User: The target is a polyketide cyclase from a Paracoccaceae bacterium.

Target sequence: MPIEIQANVSAPVDKVWEYYTNPEHIVYWNFAADDWECTRAKSNLVPGGRFIYHMAAKDKSMGFDFEGAFTVIEANKHLAYKLDDDRNVQVLFCPQNNSKTAVKITFDPDSAHDDEFQRLGWQSILNNFKKYAEAKICD

Starting minibinder: SRRERLKRRAARFVERFAERHGLSEEERRIALRVLYDVVEELSKGRPVSGSVFMFIAQLAAVNPRLSRLLITLVREFLEEVREELAR

In silico complex, binder last:
């Protein structure tokens, strides 16, 4: 059963889209906890294009690639992708006004693990994105 | 089968690991599911996927101690079963 999470981002939708999809920004927000980091991000932002984000614990105890392929790309509106384990993710960008965007993510959970832990983990990443985007827009 | 033998090895490994680290019943269940995922991938000839490690990385947001223990669990289990698979 898909899980839905959301964040309200105080930034225009075109900036929220840019910060969410551009690898130069992704490395600064794509982690769930401060003892992890995203050290490298690459993507081909077209339908069927692949992405690969390298996630690593800061103490170097573990690193892995988070990767998949885009299935829907509607600039400033809708991003969807499929993870290499066939789980689907959809991201909706909903402008609330010229300076605020609601980001809604719906994802297929890994059935092997507690849905609440996964929801909290994905929400933590989205909250980190919100923080990054709001700080970046003030630059 | 190798799959079933590795699952039994994983269950026994989790029991020893849980006793050594004082894991709660819930933590033991999580550890076992993680190792069952690892065994499934080993049995199908696939590398351990990023989805297992993504769960561990995301768990760090809510239970950093368990997240670090699961990293250790996976690394130690893979070392243990590597010797068996080489026989």
């Amino acid at each position: 059963m898909p899980i839905e999470i959301q964040a309200n981002v105080s930034a225009p939708v075109d900036k929220v889209w840019e910060y969410y999809t551009n690898p130069e920004h992704i490395v600064y927000w794509n982690f769930a906890a401060d003892d992890w980091e995203c050290t490298r991000a690459k993507s081909n932002l077209v339908p069927g294009g692949r992405f690969i984000y390298h996630m690593a614990a800061k103490d170097k105890s573990m690193g892995f690639d988070f990767e998949g392929a885009f299935t829907v790309i509607e600039a400033n509106k809708h991003l969807a992708y499929k993870l290499d384990d066939d789980r689907n993710v959809q991201v909706l960008f909903c402008p609330q006004n010229n300076s605020k965007t609601a980001v809604k993510i719906t994802f297929d959970p890994d059935s092997a693990h507690d849905d609440e832990f996964q929801r909290l983990g994905w929400q933590s990443i989205l909250n980190n994105f919100k923080k990054y985007a709001e700080a970046k827009i003030c630059d | 089968s190798r799959r079933e033998r590795l699952k039994r090895r994983a269950a026994r490994f989790v029991e020893r690991f849980a006793e050594r680290h004082g894991l709660s019943e819930e933590e033991r269940r999580i550890a076992l599911r993680v190792l069952y995922d690892v065994v499934e991938e080993l049995s199908k000839g696939r590398p351990v996927s990023g989805s297992v490690f993504m769960f561990i990385a995301q768990l760090a947001a809510v239970n950093p101690r368990l997240s670090r223990l699961l990293i250790t669990l996976v690394r130690e289990f893979l070392e243990e079963v590597r010797e068996e698979l080489a026989r």

All structures and binding outcomes here come from computational predictions of the complex, not from measurements.

With the starting binder as the reference, what does D37N/Q58A/L59Q/R75D do?

Reply: Binder D37, on helix 2, hydrogen-bonds to target H113. Q58 and L59, on helix 3, rest against target G121 and F117, and R75, on helix 4, hydrogen-bonds to the backbone of target S61. Predicted binding is greatly reduced. The variant cannot be placed reliably on the target, so no single swap can be blamed.

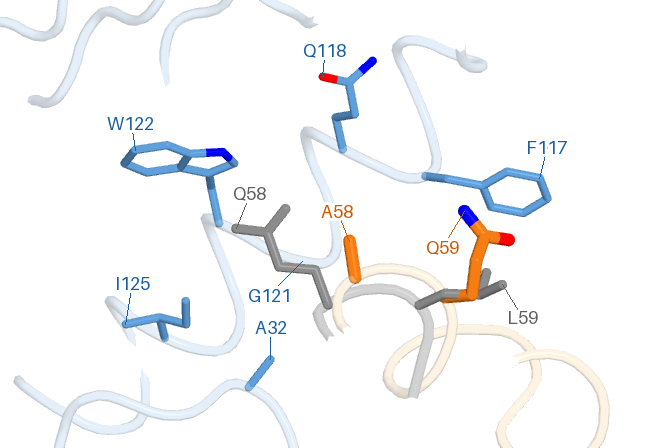
Q58A/L59Q laid onto the reference pose near target F117, G121 and W122, with old side chains gray, new ones orange and target residues blue. Here and below, any dashes link polar atoms that lie close in one sampled model; some don't hold up in repeat predictions, and the text doesn't count them.

User: What about M54Q?

Reply: Binder M54, on helix 3, lies against target F64 and F66. The swap is predicted to boost binding, and this variant becomes the reference. Glutamine keeps both aromatic contacts and adds a hydrogen bond to target R87, which probably explains the gain. Binder Q58 also reaches target I125, while binder R68 loses its salt bridge to target D35.

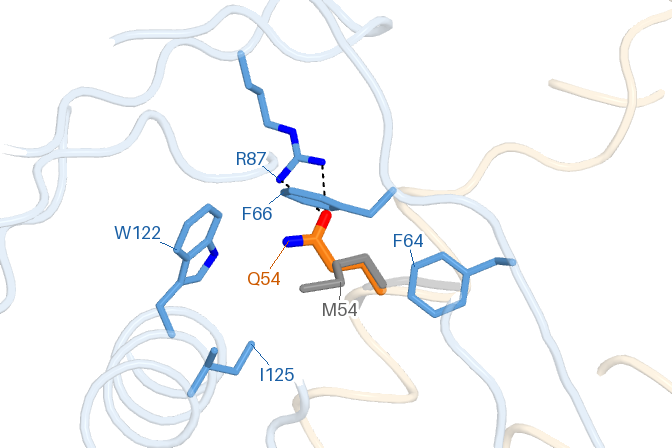
M54Q beside target F64, F66 and R87.

User: How does Q54D/L59N fare?

Reply: It replaces that glutamine along with the leucine touching target F117. Predicted affinity is far lower, and no dependable binding arrangement emerges. Aspartate may be too short and charged for the aromatic patch, and asparagine too polar for F117, but their effects cannot be separated.

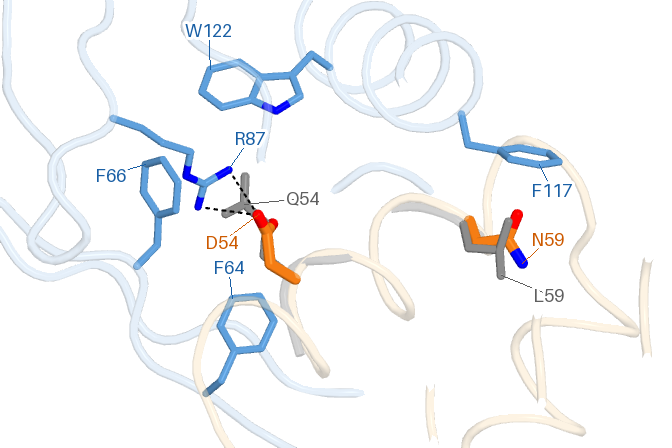
Q54D/L59N with target F64, F66, R87 and F117.

User: And A57M?

Reply: Binder A57, on helix 3, nestles against target W36 and F64. This swap is predicted to diminish binding. Methionine also reaches target A32 and M55, and the binder's R68 salt bridge returns, but binder Q58 loses target A32 and I125. The larger side chain may disturb its neighbor in this sequence.

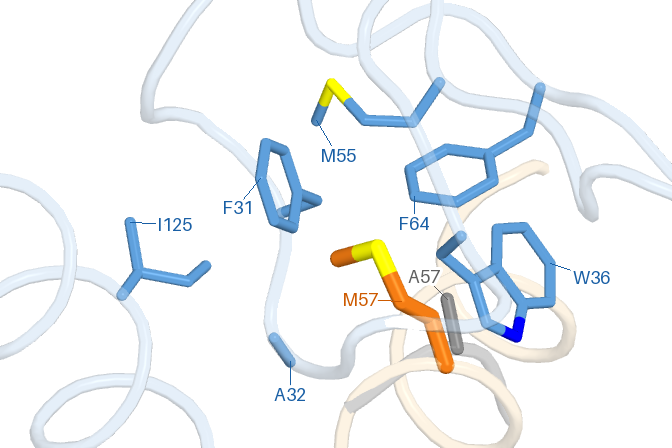
A57M among target A32, W36, M55 and F64.

User: What happens with Q58Y?

Reply: In the reference, binder Q58 touches target A32, G121 and I125. Predicted binding is essentially unchanged, so glutamine stays. Tyrosine adds target W122 to those contacts, but binder R33 loses a hydrogen bond to the backbone of target A112, perhaps offsetting the gain.

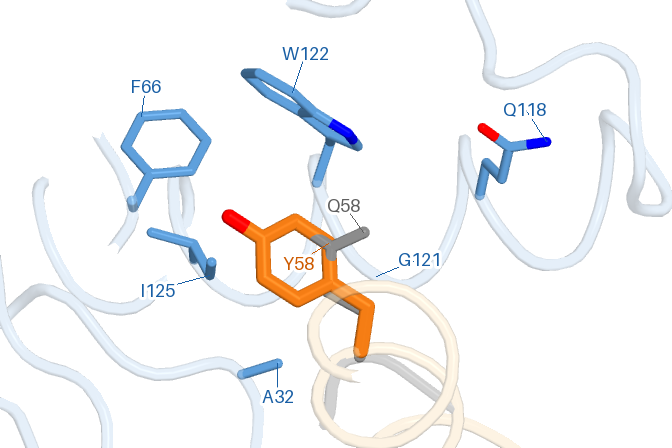
Q58Y near target A32, G121, W122 and I125.

User: What does R33H/D37T/A60W/I71V do?

Reply: On helix 2, binder R33 contacts target A112 and H113, and D37 also bonds to that histidine. Binder A60, on helix 3, grazes target A33, D35 and W36, while I71, on helix 4, meets target S61 and M62. Together the swaps are predicted to diminish binding severely. The variant's placement is too uncertain to read contacts from. Tryptophan might be too bulky here, but any of the swaps could contribute.

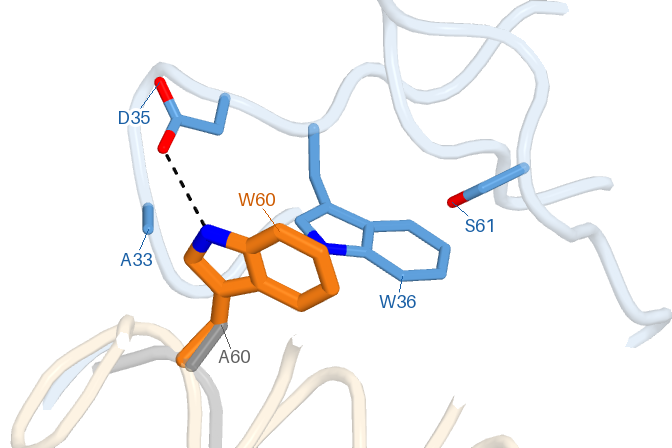
A60W beside target A33, D35, W36 and S61.

User: How about F55L?

Reply: The ring of binder F55, on helix 3, sits against target H113 and F117. Predicted affinity is lower with leucine. It keeps only the histidine contact, and binder V62 loses target F117 too. The broad aromatic ring seems to hold this patch together.

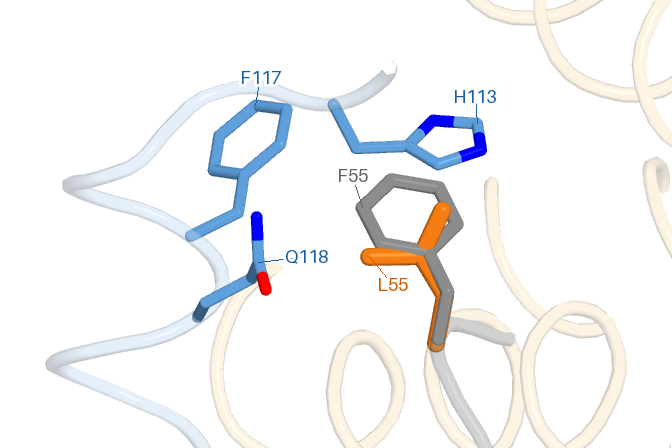
F55L with target H113, F117 and Q118.

User: What is the effect of I30Y?

Reply: Binder I30, on helix 2, only brushes target F117. Predicted binding stays about level, and the swap is not kept. Tyrosine lies against target D114 and F117 and hydrogen-bonds to D114, while binder R75 settles against target S61. The contacts do not explain why these additions bring no benefit.

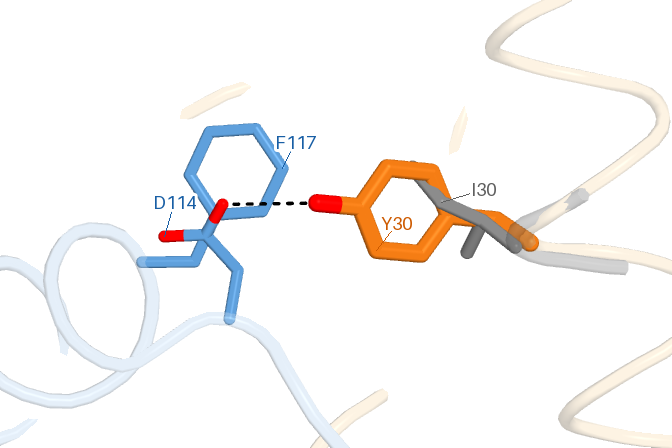
I30Y next to target D114 and F117.

User: And V52T?

Reply: Binder V52, on helix 3, has no consistent contact with the target. Predicted binding is improved, making this variant the reference. Threonine lightly touches target D110 and H113, and binder S51 now rests against D110. A hydroxyl on a side chain of similar size probably suits this polar edge better.

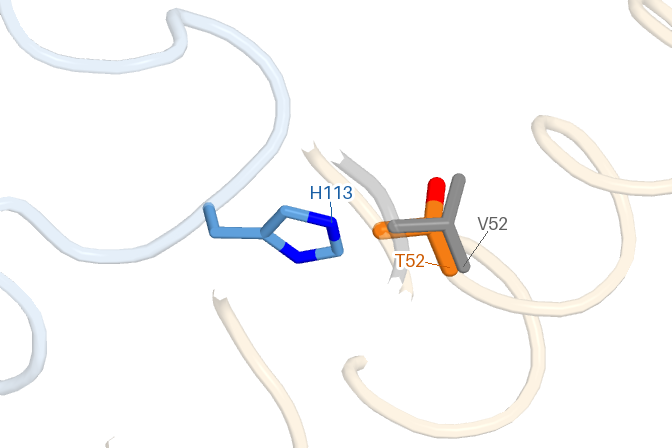
V52T near target H113.

User: What does A61E do?

Reply: Binder A61, on helix 3, faces target A32 and touches it. Glutamate gives lower predicted affinity. It meets target A33 and S124 instead and forms no salt bridge, suggesting that a long, charged side chain fits poorly where a methyl group sat.

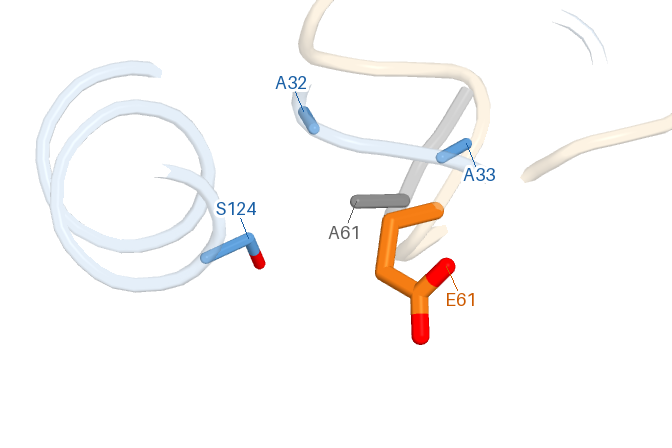
A61E with target A32, A33 and S124.

User: How does R33K/F55A compare?

Reply: Binder R33 hydrogen-bonds to the backbone of target A112 and leans on A112 and H113, while binder F55 spans target H113 and F117. Predicted binding is sharply reduced. Lysine still touches A112 but without the hydrogen bond, and alanine reaches only H113. Binder Q58 and V62 also lose target A32 and F117, respectively. Removing the ring probably contributes, as with F55L, though the lysine may matter too.

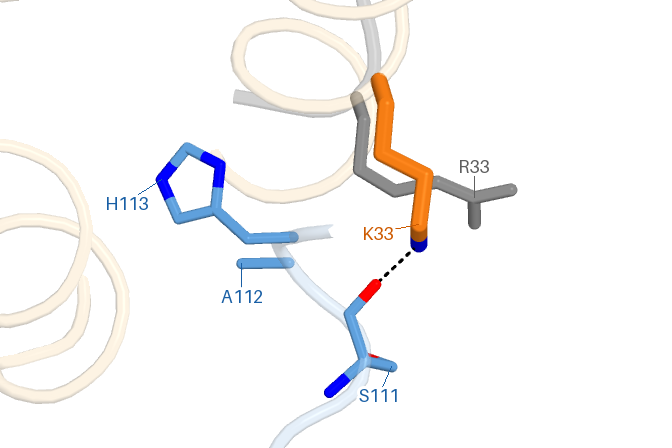
R33K beside target S111, A112 and H113.

User: What about I30E/Q58N/A61L/R75E?

Reply: Binder I30 skims target F117, binder Q58 and A61 share target A32, and binder R75 bonds to the backbone of target S61. This variant has much lower predicted affinity. Binder E30 grazes target H113, N58 falls short of target I125, L61 shifts to target A33 and S124, and E75 touches target M62. Elsewhere, binder Q54, I56 and V62 lose their respective links to target R87, M62 and L120. The losses suggest that helix 3 sits less well, without singling out a swap.

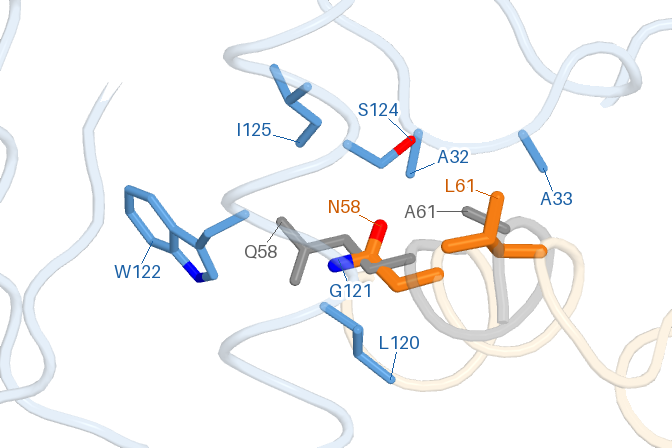
Q58N/A61L among target A32, A33, G121, S124 and I125.

User: What happens with L59E?

Reply: Binder L59 presses against the ring of target F117. The swap is predicted to diminish binding greatly. Glutamate hardly touches the ring, and binder S51 loses target D110. Placing a charge against a nonpolar surface likely costs favorable interactions with water and returns little.

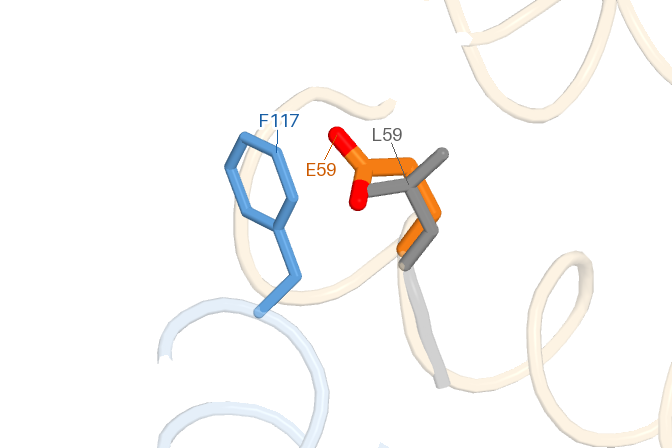
L59E next to target F117.

User: And G50A/P64K?

Reply: Binder G50, on helix 3, lightly contacts target F64 and D65, while binder P64, on helix 4, has no regular partner. Predicted affinity is higher, and both swaps enter the reference. Alanine makes the same faint contacts as glycine. Lysine forms a salt bridge with target D34 and lies against D35, and binder R68 regains its bridge to D35. Positive charge facing this acidic loop is a plausible cause, although alanine may also steady its helix.

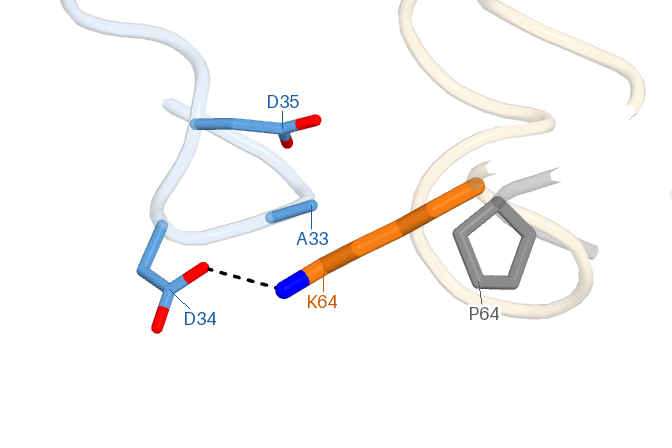
P64K near target A33, D34 and D35.

User: What does A57S do?

Reply: Binder A57 still rests on target W36 and F64. Predicted binding is about the same, and the reference keeps alanine. Serine touches both rings as well, so a small polar group appears tolerable without offering anything extra.

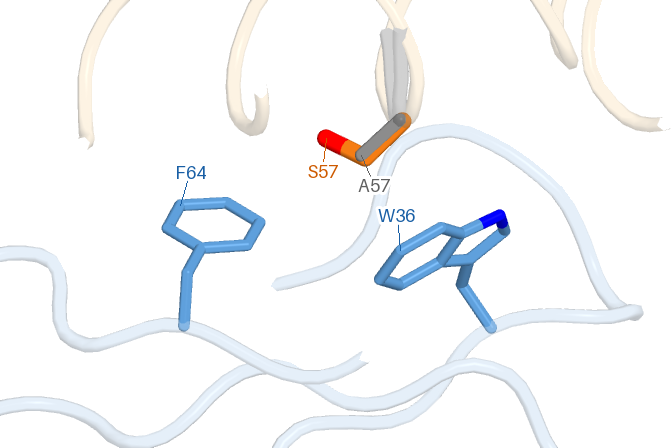
A57S with target W36 and F64.

User: How about F53Y?

Reply: Binder F53, on helix 3, lies across target M62 and F64. Predicted affinity hardly moves, leaving the reference as it is. Tyrosine has the same partners, and its hydroxyl apparently finds nothing to bond with.

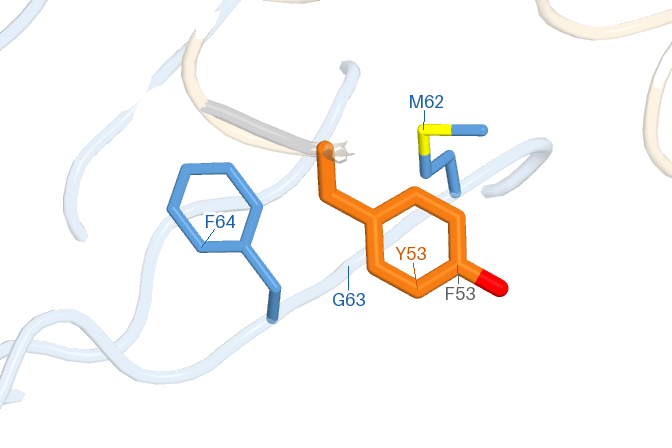
F53Y beside target M62, G63 and F64.

User: How does Q58M/A61G fare?

Reply: Both binder residues touch target A32, and Q58 also meets target G121 and I125. Predicted binding is reduced. Methionine trades A32 for target W122, and glycine trades it for a backbone hydrogen bond to target S124. Uncovering A32 or loosening the helix with glycine could be responsible, but neither swap is isolated.

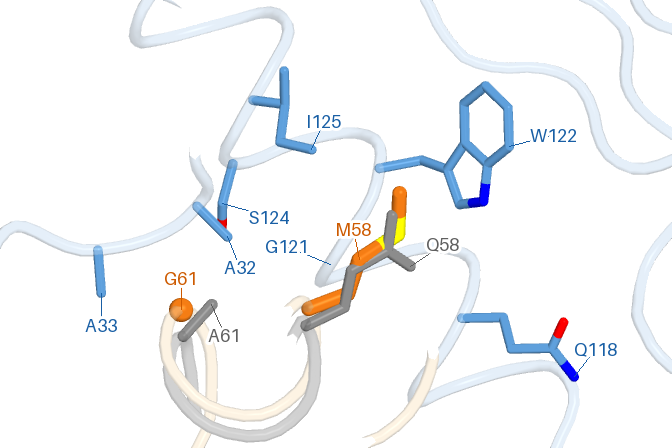
Q58M/A61G among target A32, G121, W122, S124 and I125.

User: What is the effect of D37G?

Reply: Binder D37 sits close to another negative charge, target D110. Predicted binding is effectively unchanged, so aspartate remains. Glycine makes no lasting target contact. The repulsion may be mild, or its relief may be offset by a more flexible helix.

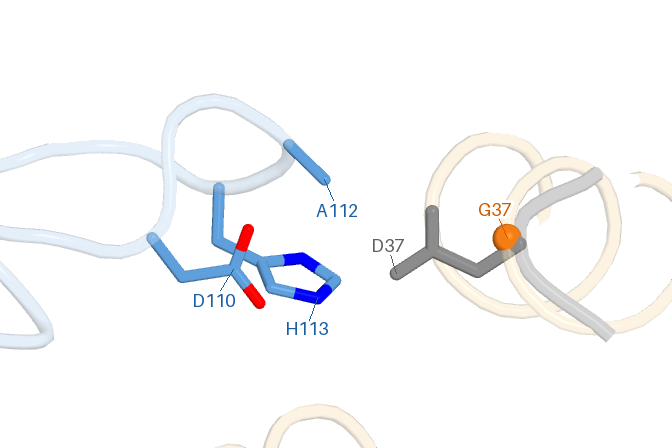
D37G near target D110, A112 and H113.

User: What about F53R/A57M/Q58L/L59V?

Reply: All lie on helix 3. Binder F53 touches target M62 and F64, A57 touches target W36 and F64, Q58 touches target A32, G121 and I125, and L59 touches target F117. The combination is predicted to boost binding and becomes the reference.

Arginine keeps the old contacts and adds a hydrogen bond to the backbone of target G63. Methionine extends to target A32 and M55, leucine lies on target Q118, G121 and W122, and valine retains target F117. Binder R33 and T52 gain hydrogen bonds to the target's S111 backbone and H113, respectively. Binder F55 reaches target D114, and binder D37 is no longer close to target D110.

A57M alone lowered predicted affinity in an earlier reference. Leucine may accommodate it by leaving A32 free, or the other swaps may simply outweigh its cost.

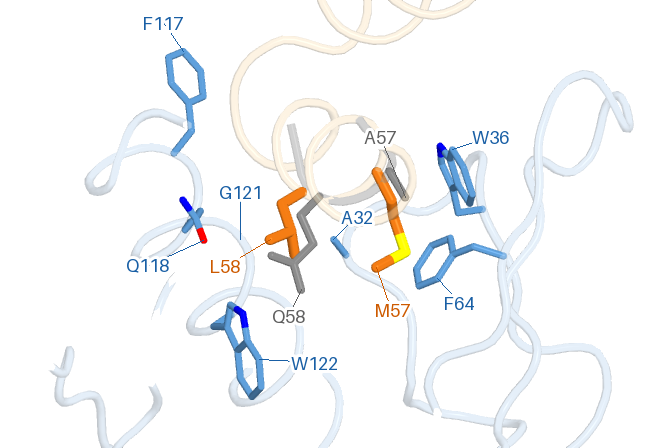
A57M/Q58L with target A32, W36, F64, Q118, G121 and W122.

User: Which design is best overall?

Reply: This latest reference, which carries G50A/V52T/F53R/M54Q/A57M/Q58L/L59V/P64K. Its predicted binding is greatly improved over the start, and its interface is modelled with confidence.

Final sequence: SRRERLKRRAARFVERFAERHGLSEEERRIALRVLYDVVEELSKGRPVSASTRQFIMLVAAVNKRLSRLLITLVREFLEEVREELAR

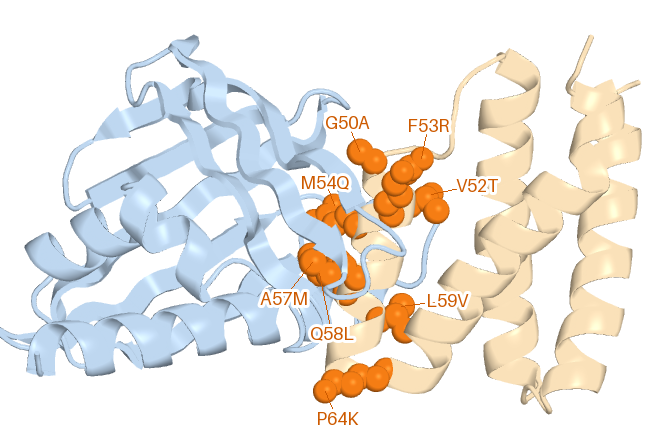
The whole final complex, with the target pale blue, the binder pale orange and side chains that differ from the start as orange spheres.

User: What does this target want from a binder?

Reply: The predictions favor an interface carried by binder helix 3, with a largely nonpolar center. Target F117 is best served by phenylalanine at binder position 55 and leucine or valine at 59, supported by binder I30, V62 and L66. At 54, glutamine is favored, covering target F64 and F66 while bonding to target R87. Binder R53, M57 and L58 span the target's F64, W36 and W122 surfaces, though they are supported only as a set with V59.

Around that center, the predictions favor matched polar groups: threonine at binder position 52 near target H113, and probably binder R33 at the target's S111 and A112 backbone and binder K64 and R68 facing target D34 and D35. Alanine is the preferred residue among those tried at binder position 61.

They argue against glutamate at binder positions 59 or 61, a smaller side chain at 55, and methionine at 57 on its own. Extra contacts are not enough in themselves, since tyrosine at 30 or 58 touches more of the target without raising predicted affinity.